Side-chain substitutions in an antibody Fv directed at a YheU family protein

The target, a bacterial YheU family protein or one domain of it: MIIPWDMLEPDTLKQLIEEFVSRDGTDNGYDESMESKVEKISHQLKTGDLIVVFDPIMDSSNIISKQQAEEIYNNS

The starting antibody Fv: VH: EVQLVQSGAEVKKPGESLRISCKGSGYSYTLYKIEWVRQMPGKGLEWMGDISSSGSFITYSPSFQGHVTISADKSISTAYLQWSSLKASDTAMYYCARTEIIKGDFFEYWGQGTLVTVSS VL: DIVMTQTPLSLPVTPGEPASISCKSSQSLLPEYSIRQQLTWYLQKPGQSPQLLIYWASNRASGVPDRFSGSGSGTDFTLKISRVEAEDVGVYYCQNTRESPYTFGQGTKLEIK

This is the structural model for those sequences.
Amino acid sequence: MIIPWDMLEPDTLKQLIEEFVSRDGTDNGYDESMESKVEKISHQLKTGDLIVVFDPIMDSSNIISKQQAEEIYNNS
Amino acid sequence: EVQLVQSGAEVKKPGESLRISCKGSGYSYTLYKIEWVRQMPGKGLEWMGDISSSGSFITYSPSFQGHVTISADKSISTAYLQWSSLKASDTAMYYCARTEIIKGDFFEYWGQGTLVTVSS
Amino acid sequence: DIVMTQTPLSLPVTPGEPASISCKSSQSLLPEYSIRQQLTWYLQKPGQSPQLLIYWASNRASGVPDRFSGSGSGTDFTLKISRVEAEDVGVYYCQNTRESPYTFGQGTKLEIK
Repeated sequence: MIIPWDMLEPDTLKQLIEEFVSRDGTDNGYDESMESKVEKISHQLKTGDLIVVFDPIMDSSNIISKQQAEEIYNNS
Repeated sequence: EVQLVQSGAEVKKPGESLRISCKGSGYSYTLYKIEWVRQMPGKGLEWMGDISSSGSFITYSPSFQGHVTISADKSISTAYLQWSSLKASDTAMYYCARTEIIKGDFFEYWGQGTLVTVSS
Repeated sequence: DIVMTQTPLSLPVTPGEPASISCKSSQSLLPEYSIRQQLTWYLQKPGQSPQLLIYWASNRASGVPDRFSGSGSGTDFTLKISRVEAEDVGVYYCQNTRESPYTFGQGTKLEIK
């Protein structure tokens, strides 16, 4: 289910973003810090380009693209 | 506690270059932006642009794009606002402010301001 | 750009009486997939830097007295002072904090009459 990103406590949100960057971010030889990557993801959450989703079965949250969220949830 | 200390007042002539600074201290959190705000004499507040703490994410107001340069030196916790060629219309008070990226885009802490006077 | 319109621009108030300032935005200040109204209020006292009063439309910043309250949603927002004190004089600004450019309202000058 989609949840508002700003419903999360700041420390929880920061951890979620850092986990997302670590799982999906591979450095292709570019000199980009973890800090810079977190800044970019934070901006994308604020614009709505990235969406926080909660899986009640796994009791976990994840970050997906707006396009993925629309394909899954907006076909109502 | 978080403090932002700006460089001192400047008196300049049209055509001169200038860089003013905003040095932060007391940070317990490293993901922030430094915002720049202009206040012309007797006028309101105008957002000019910002820079993220890493220095990688810089945004300008369309009104100021190409007219100023925003930069930072993370090693000394300092952000800069720079003109290559000042105009008399640049006479104003310039504030820096700090936004905590994860919390939101509200300007939580403000510097004391730097008065820039540009006159013949 | 989101246009922020404040009313009134000048607000003379008798000490001890309430004050109310309206701020209207040209677009909703509630971001998609968000619960926080991105409307922020500042006070600039005479000769001072602006200071944060209210964020997320209704949350008082640390150290801000209970007599200040914010309300509103979407495009219509209000700052209220329940009982004005002499130290409350200055210019009040609302600001779009939803998206860049983070535009300010024109300011409301509160004065003791």

Heavy- and light-chain residues carry the prefixes H: and L:, and target residues carry none. Numbering is sequential along each chain, not by an antibody scheme.

The site is mostly helical. The heavy chain covers P10, L13, K14 and the stretch from E35 to K46, mixing nonpolar surface with charges of both signs. CDR-L1 meets the N-terminal residues I2 to M7, along with I51 and K66. All structures and changes in binding described here are computed, and none has been checked by experiment. Each trial modifies the template, the best design so far, and is compared with it.

1. L:Y33I + L:S34D is strongly disfavored by the calculation. In the template's CDR-L1, L:Y33 rests against I2 and I51, and L:S34 hydrogen-bonds to D6. The variant cannot be placed reliably, so its contacts are unknown. Losing the aromatic ring and putting a carboxylate near D6 are both plausible costs.

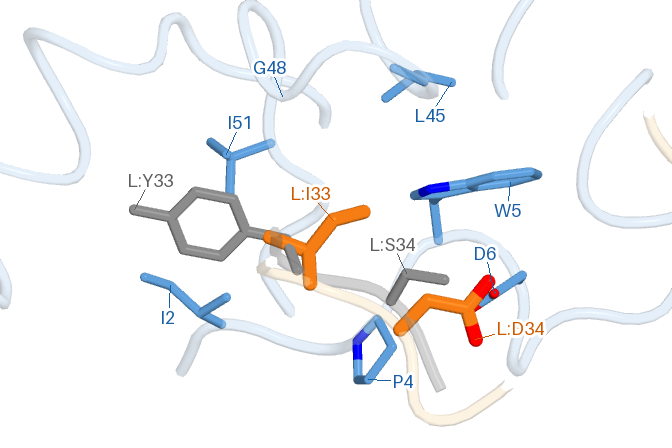
L:Y33I + L:S34D laid onto the earlier pose near I2, D6 and I51, with old side chains gray, new ones orange and target residues blue. The close-ups each come from a single predicted structure, whose polar contacts are dashed; some don't hold up in repeat predictions, and the text doesn't count them.

2. With H:I101H + H:I102V, predicted affinity decreases. In CDR-H3, H:H101 still lies against E39 but lacks the isoleucine's backbone hydrogen bond to K46. H:I102 touches P10, L13 and K14, whereas the shorter valine reaches only P10. Either loss could be responsible.

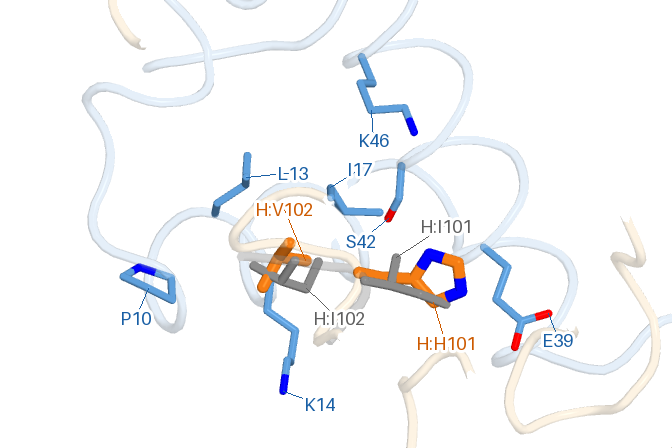
H:I101H + H:I102V near P10, L13, K14, E39 and K46.

3. H:S52F + L:Y33H is inferior by the score, and the model yields no trustworthy arrangement of the complex. The template's H:S52, in CDR-H2, hydrogen-bonds to E39, which a phenylalanine side chain cannot do. Histidine at L:33 would also offer I2 and I51 a smaller, more polar ring.

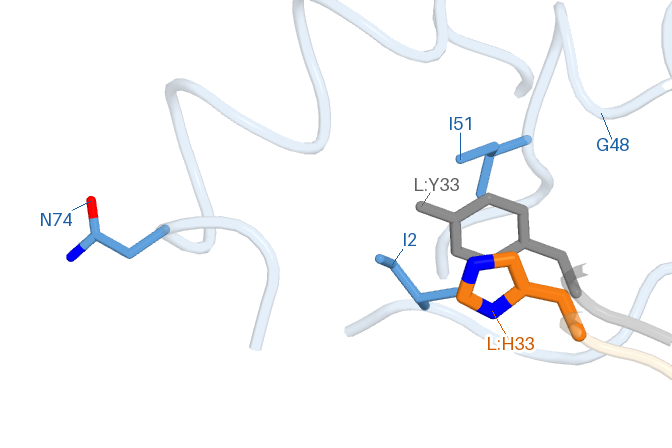
L:Y33H near I2, G48 and I51.

4. For H:D105S + L:Y33R, predicted affinity decreases sharply. The variant's position on the target is again uncertain. Serine cannot reproduce the salt bridge from H:D105 in CDR-H3 to K46, and arginine brings a charge to the site beside two isoleucines. All three replacements of L:Y33 have fared poorly, though each came with a second substitution.

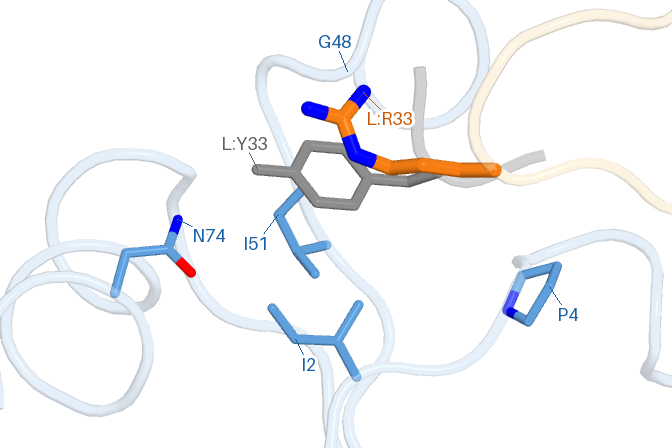
L:Y33R near I2, P4 and I51.

5. H:L31D + H:I102F is favored by the calculation and becomes the template. H:F102 keeps the contacts with P10, L13 and K14 and adds I17 and V38, suggesting that the larger ring fills this mostly nonpolar patch better. In CDR-H1, H:L31 lay against K14, E35 and V38; the aspartate forms a salt bridge with K14 but sits close to the like-charged E35. Elsewhere, L:S34 switches its hydrogen bond from D6 to W5, and L:R36 gains one to the D6 backbone. The gain belongs to the pair.

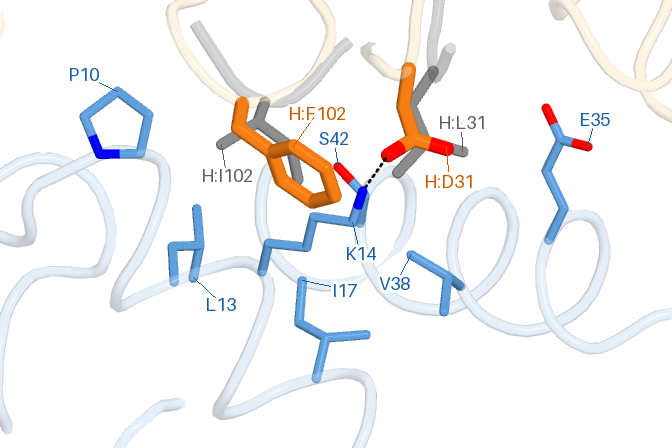
H:L31D + H:I102F near P10, L13, K14, I17, E35 and V38.

6. L:I35V leaves predicted affinity essentially unchanged, and the template stays. This CDR-L1 residue stops packing against D6 but keeps its backbone hydrogen bond to it and still touches P4 and M7. H:F57 picks up a contact with target H43. The extra carbon of isoleucine seems to contribute little.

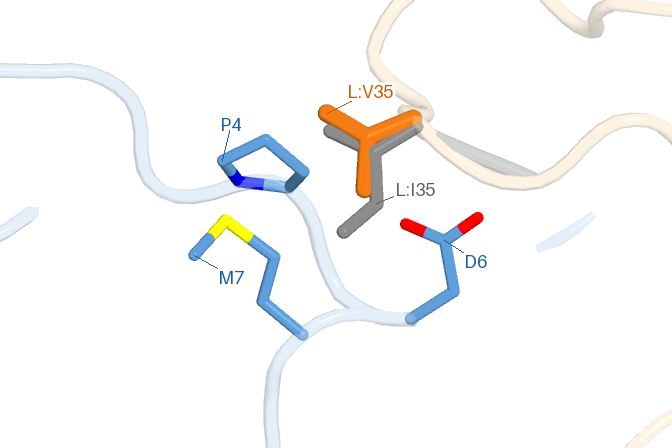
L:I35V beside P4, D6 and M7.

7. H:F57Y + L:R36N is superior by the score, and both substitutions are carried forward. In CDR-H2, H:Y57 lies on E39 and K40 just as phenylalanine did. In CDR-L1, L:N36 preserves the arginine's contacts with D6 and adds a hydrogen bond to its side chain, for which a short amide may be better placed. H:Y29 also gains a hydrogen bond to D11 and packing with D11 and K14, while L:I35 stops packing against D6. The two contributions cannot be separated.

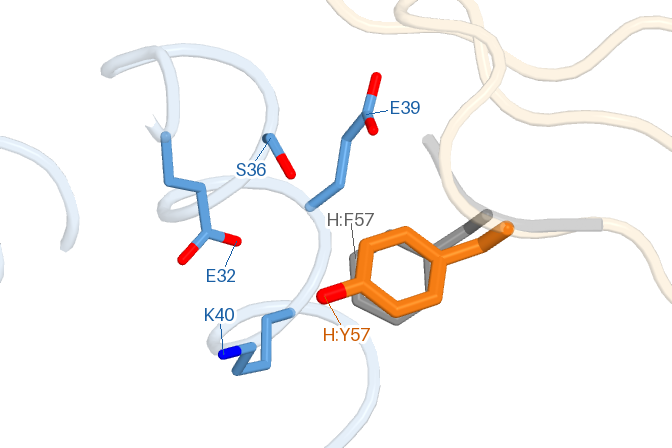
H:F57Y near E32, S36, E39 and K40.

8. Predicted affinity decreases with L:N36K + L:Q38D. Lysine keeps the hydrogen bonds involving backbone atoms but loses the additional one to D6. L:Q38 only grazes D6, and its replacement makes no lasting contact, although it may bring unwelcome negative charge nearby. The contacts just gained by H:Y29 also disappear. Neither arginine nor lysine at L:36 forms a salt bridge with D6, so hydrogen-bond geometry may matter more here than charge.

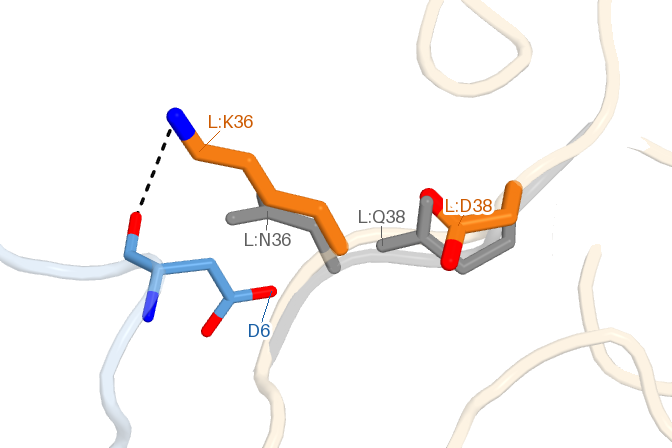
L:N36K + L:Q38D beside D6.

9. L:I35V, now on the template containing L:N36, scores about the same and is not adopted. Both side chains touch P4 and M7, and the backbone hydrogen bond to D6 persists.

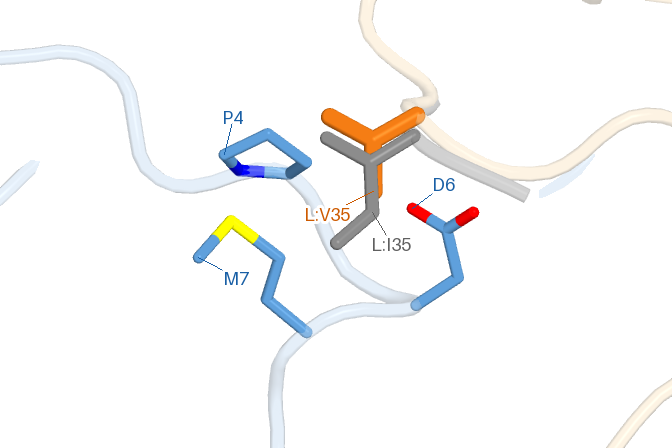
L:I35V with P4, D6 and M7.

10. With H:D31G, predicted affinity increases, and the variant becomes the template. The aspartate pairs with K14 but also lies close to E18, E35 and E39. Glycine makes no steady contact with the target, so relief of repulsion from three glutamates probably outweighs the lost salt bridge, though backbone flexibility could also help. This suggests that the gain in trial 5 came despite the aspartate.

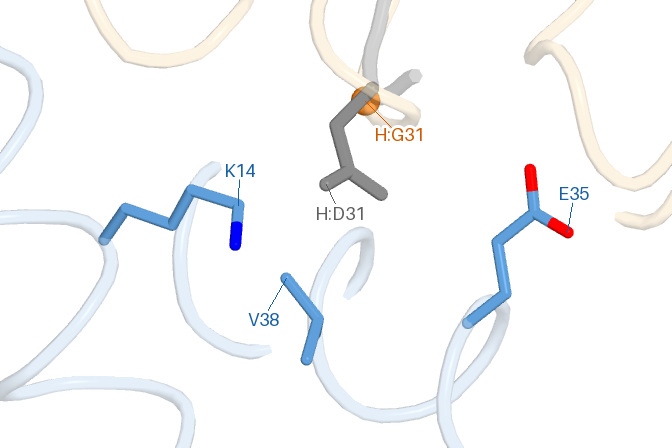
H:D31G near K14, E35 and V38.

11. The calculation disfavors H:Y29F. In this template the CDR-H1 tyrosine rests against D11, whereas phenylalanine has no consistent target contact. Only a hydroxyl is removed, so that group probably helps hold the ring at this polar edge, consistent with the hydrogen bond seen in trial 7.

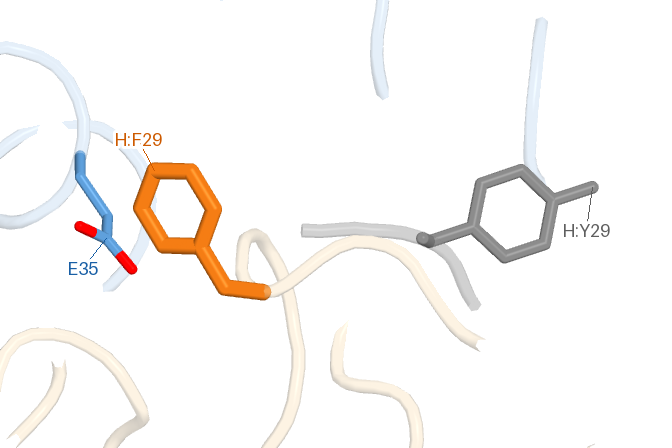
H:Y29F with E35, the old binder laid onto the new pose.

12. H:S54T + L:I35V is far inferior by the score. In CDR-H2, threonine keeps the serine's backbone and side-chain hydrogen bonds to E39 and adds packing against E35 and E39. However, H:Y57 loses the hydrogen bond to E32 and the contact with S36 that it has in this template. L:V35 keeps the isoleucine's contacts, so suspicion falls on the threonine's methyl group, which may crowd the loop.

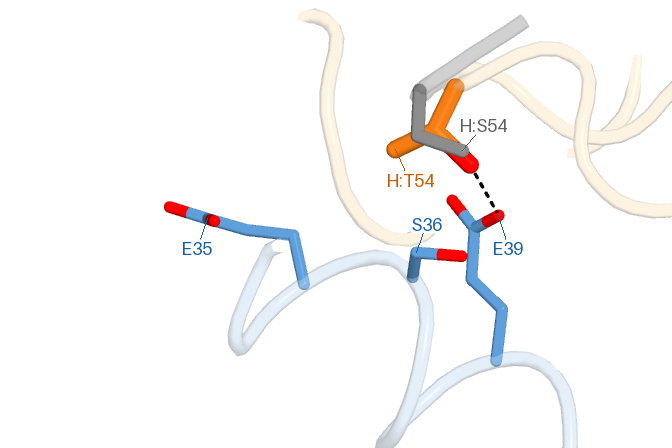
H:S54T beside E35, S36 and E39.

13. L:I35V alone makes no appreciable difference to the score, and isoleucine is retained. Its contacts with P4, D6 and M7 are unchanged. Because the template is the same as in trial 12, this points to H:S54T as the source of that large loss.

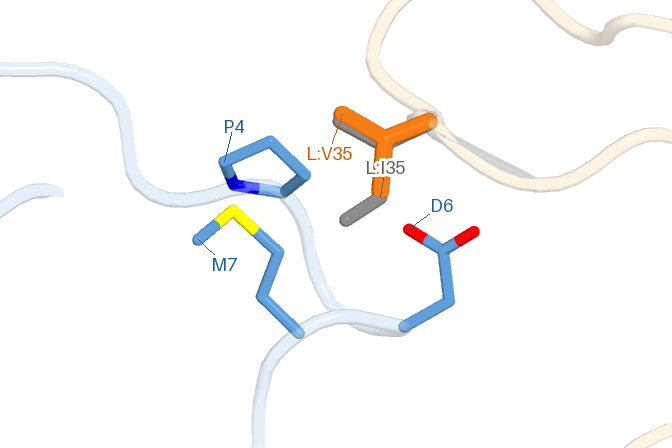
L:I35V next to P4, D6 and M7.

14. H:K103G + L:S100P lowers predicted affinity. In CDR-H3, H:K103 packs against P10; glycine gives this up and forms a backbone hydrogen bond to K46, while H:S54 gains one to E35. Neither serine nor proline at L:100, in CDR-L3, holds a contact with the target. Lost packing or altered loop conformations could be the cause, but the contacts do not settle it.

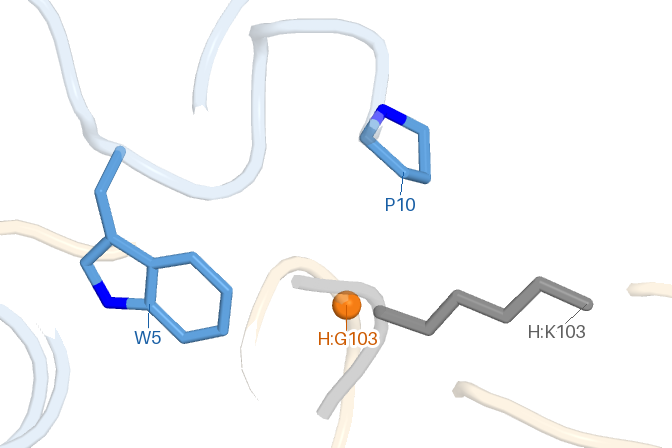
H:K103G near W5 and P10.

15. H:K33D + H:I101L is disfavored by the calculation. H:K33, in CDR-H1, has no stable target contact, while the aspartate hydrogen-bonds to target H43. Leucine keeps the packing on E39 and S42 and the backbone hydrogen bond to K46, and it reaches H43, but it loses the backbone hydrogen bond to S42. H:F102 gains contact with S42 and L:I35 with D6, while H:K103 leaves P10. The new contacts evidently do not compensate.

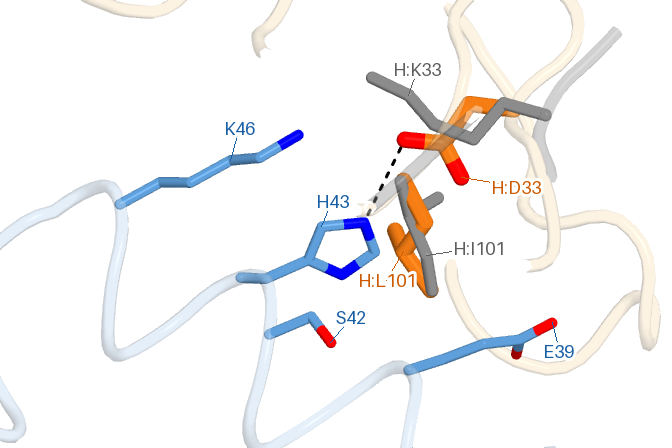
H:K33D + H:I101L near E39, S42, H43 and K46.

16. H:K33D by itself is also inferior by the score. The aspartate only brushes target H43, and although L:I35 gains packing on D6, H:Y57 loses its contacts with E32 and S36. Reversing a charge near an acidic target surface may be costly even without direct contact. This substitution could account for trial 15, leaving the effect of H:I101L unresolved.

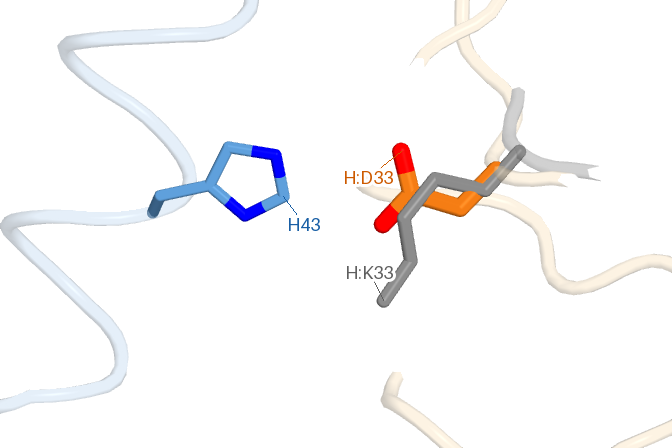
H:K33D beside target H43.

The best design overall is the template from trial 10, which differs from the start by H:L31G + H:F57Y + H:I102F + L:R36N. It is far superior to the start by the score, and its interface is predicted with moderate confidence.

The final sequence: VH: EVQLVQSGAEVKKPGESLRISCKGSGYSYTGYKIEWVRQMPGKGLEWMGDISSSGSYITYSPSFQGHVTISADKSISTAYLQWSSLKASDTAMYYCARTEIFKGDFFEYWGQGTLVTVSS VL: DIVMTQTPLSLPVTPGEPASISCKSSQSLLPEYSINQQLTWYLQKPGQSPQLLIYWASNRASGVPDRFSGSGSGTDFTLKISRVEAEDVGVYYCQNTRESPYTFGQGTKLEIK

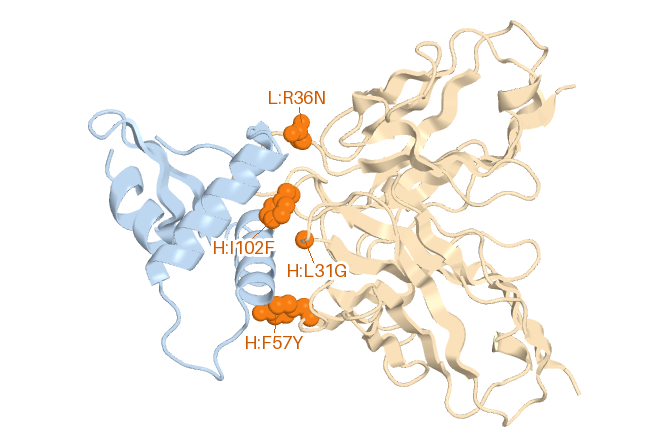
The final complex, with the target pale blue, the binder pale orange and side chains that differ from the start shown as orange spheres.

For this target, the predictions favor a large hydrophobic side chain at H:102, covering P10, L13, K14, I17 and V38. Around E39 they favor small hydroxyl side chains at H:52 to H:54, with H:Y57 reaching E32 and H:Y29 resting on D11. H:I101 makes backbone hydrogen bonds to S42 and K46. The modelled salt bridges join H:D105 to K46, framework H:K74 to E35, and L:E32 to K66.

On the light chain, the favored designs keep tyrosine at L:33 against I2 and I51, serine at L:34 beside W5, and asparagine at L:36 to hydrogen-bond with D6. Isoleucine and valine serve about equally at L:35. The support for L:Y33, L:N36, H:S52, H:Y57, H:I101, H:F102 and H:D105 comes from paired substitutions and is therefore less direct.

The calculations argue against aspartate at H:31, where glycine does better, and at H:33. They also disfavor branching at H:54 and removing the hydroxyl of H:Y29. Near this target's clustered glutamates, a new salt bridge or added packing does not by itself raise predicted affinity.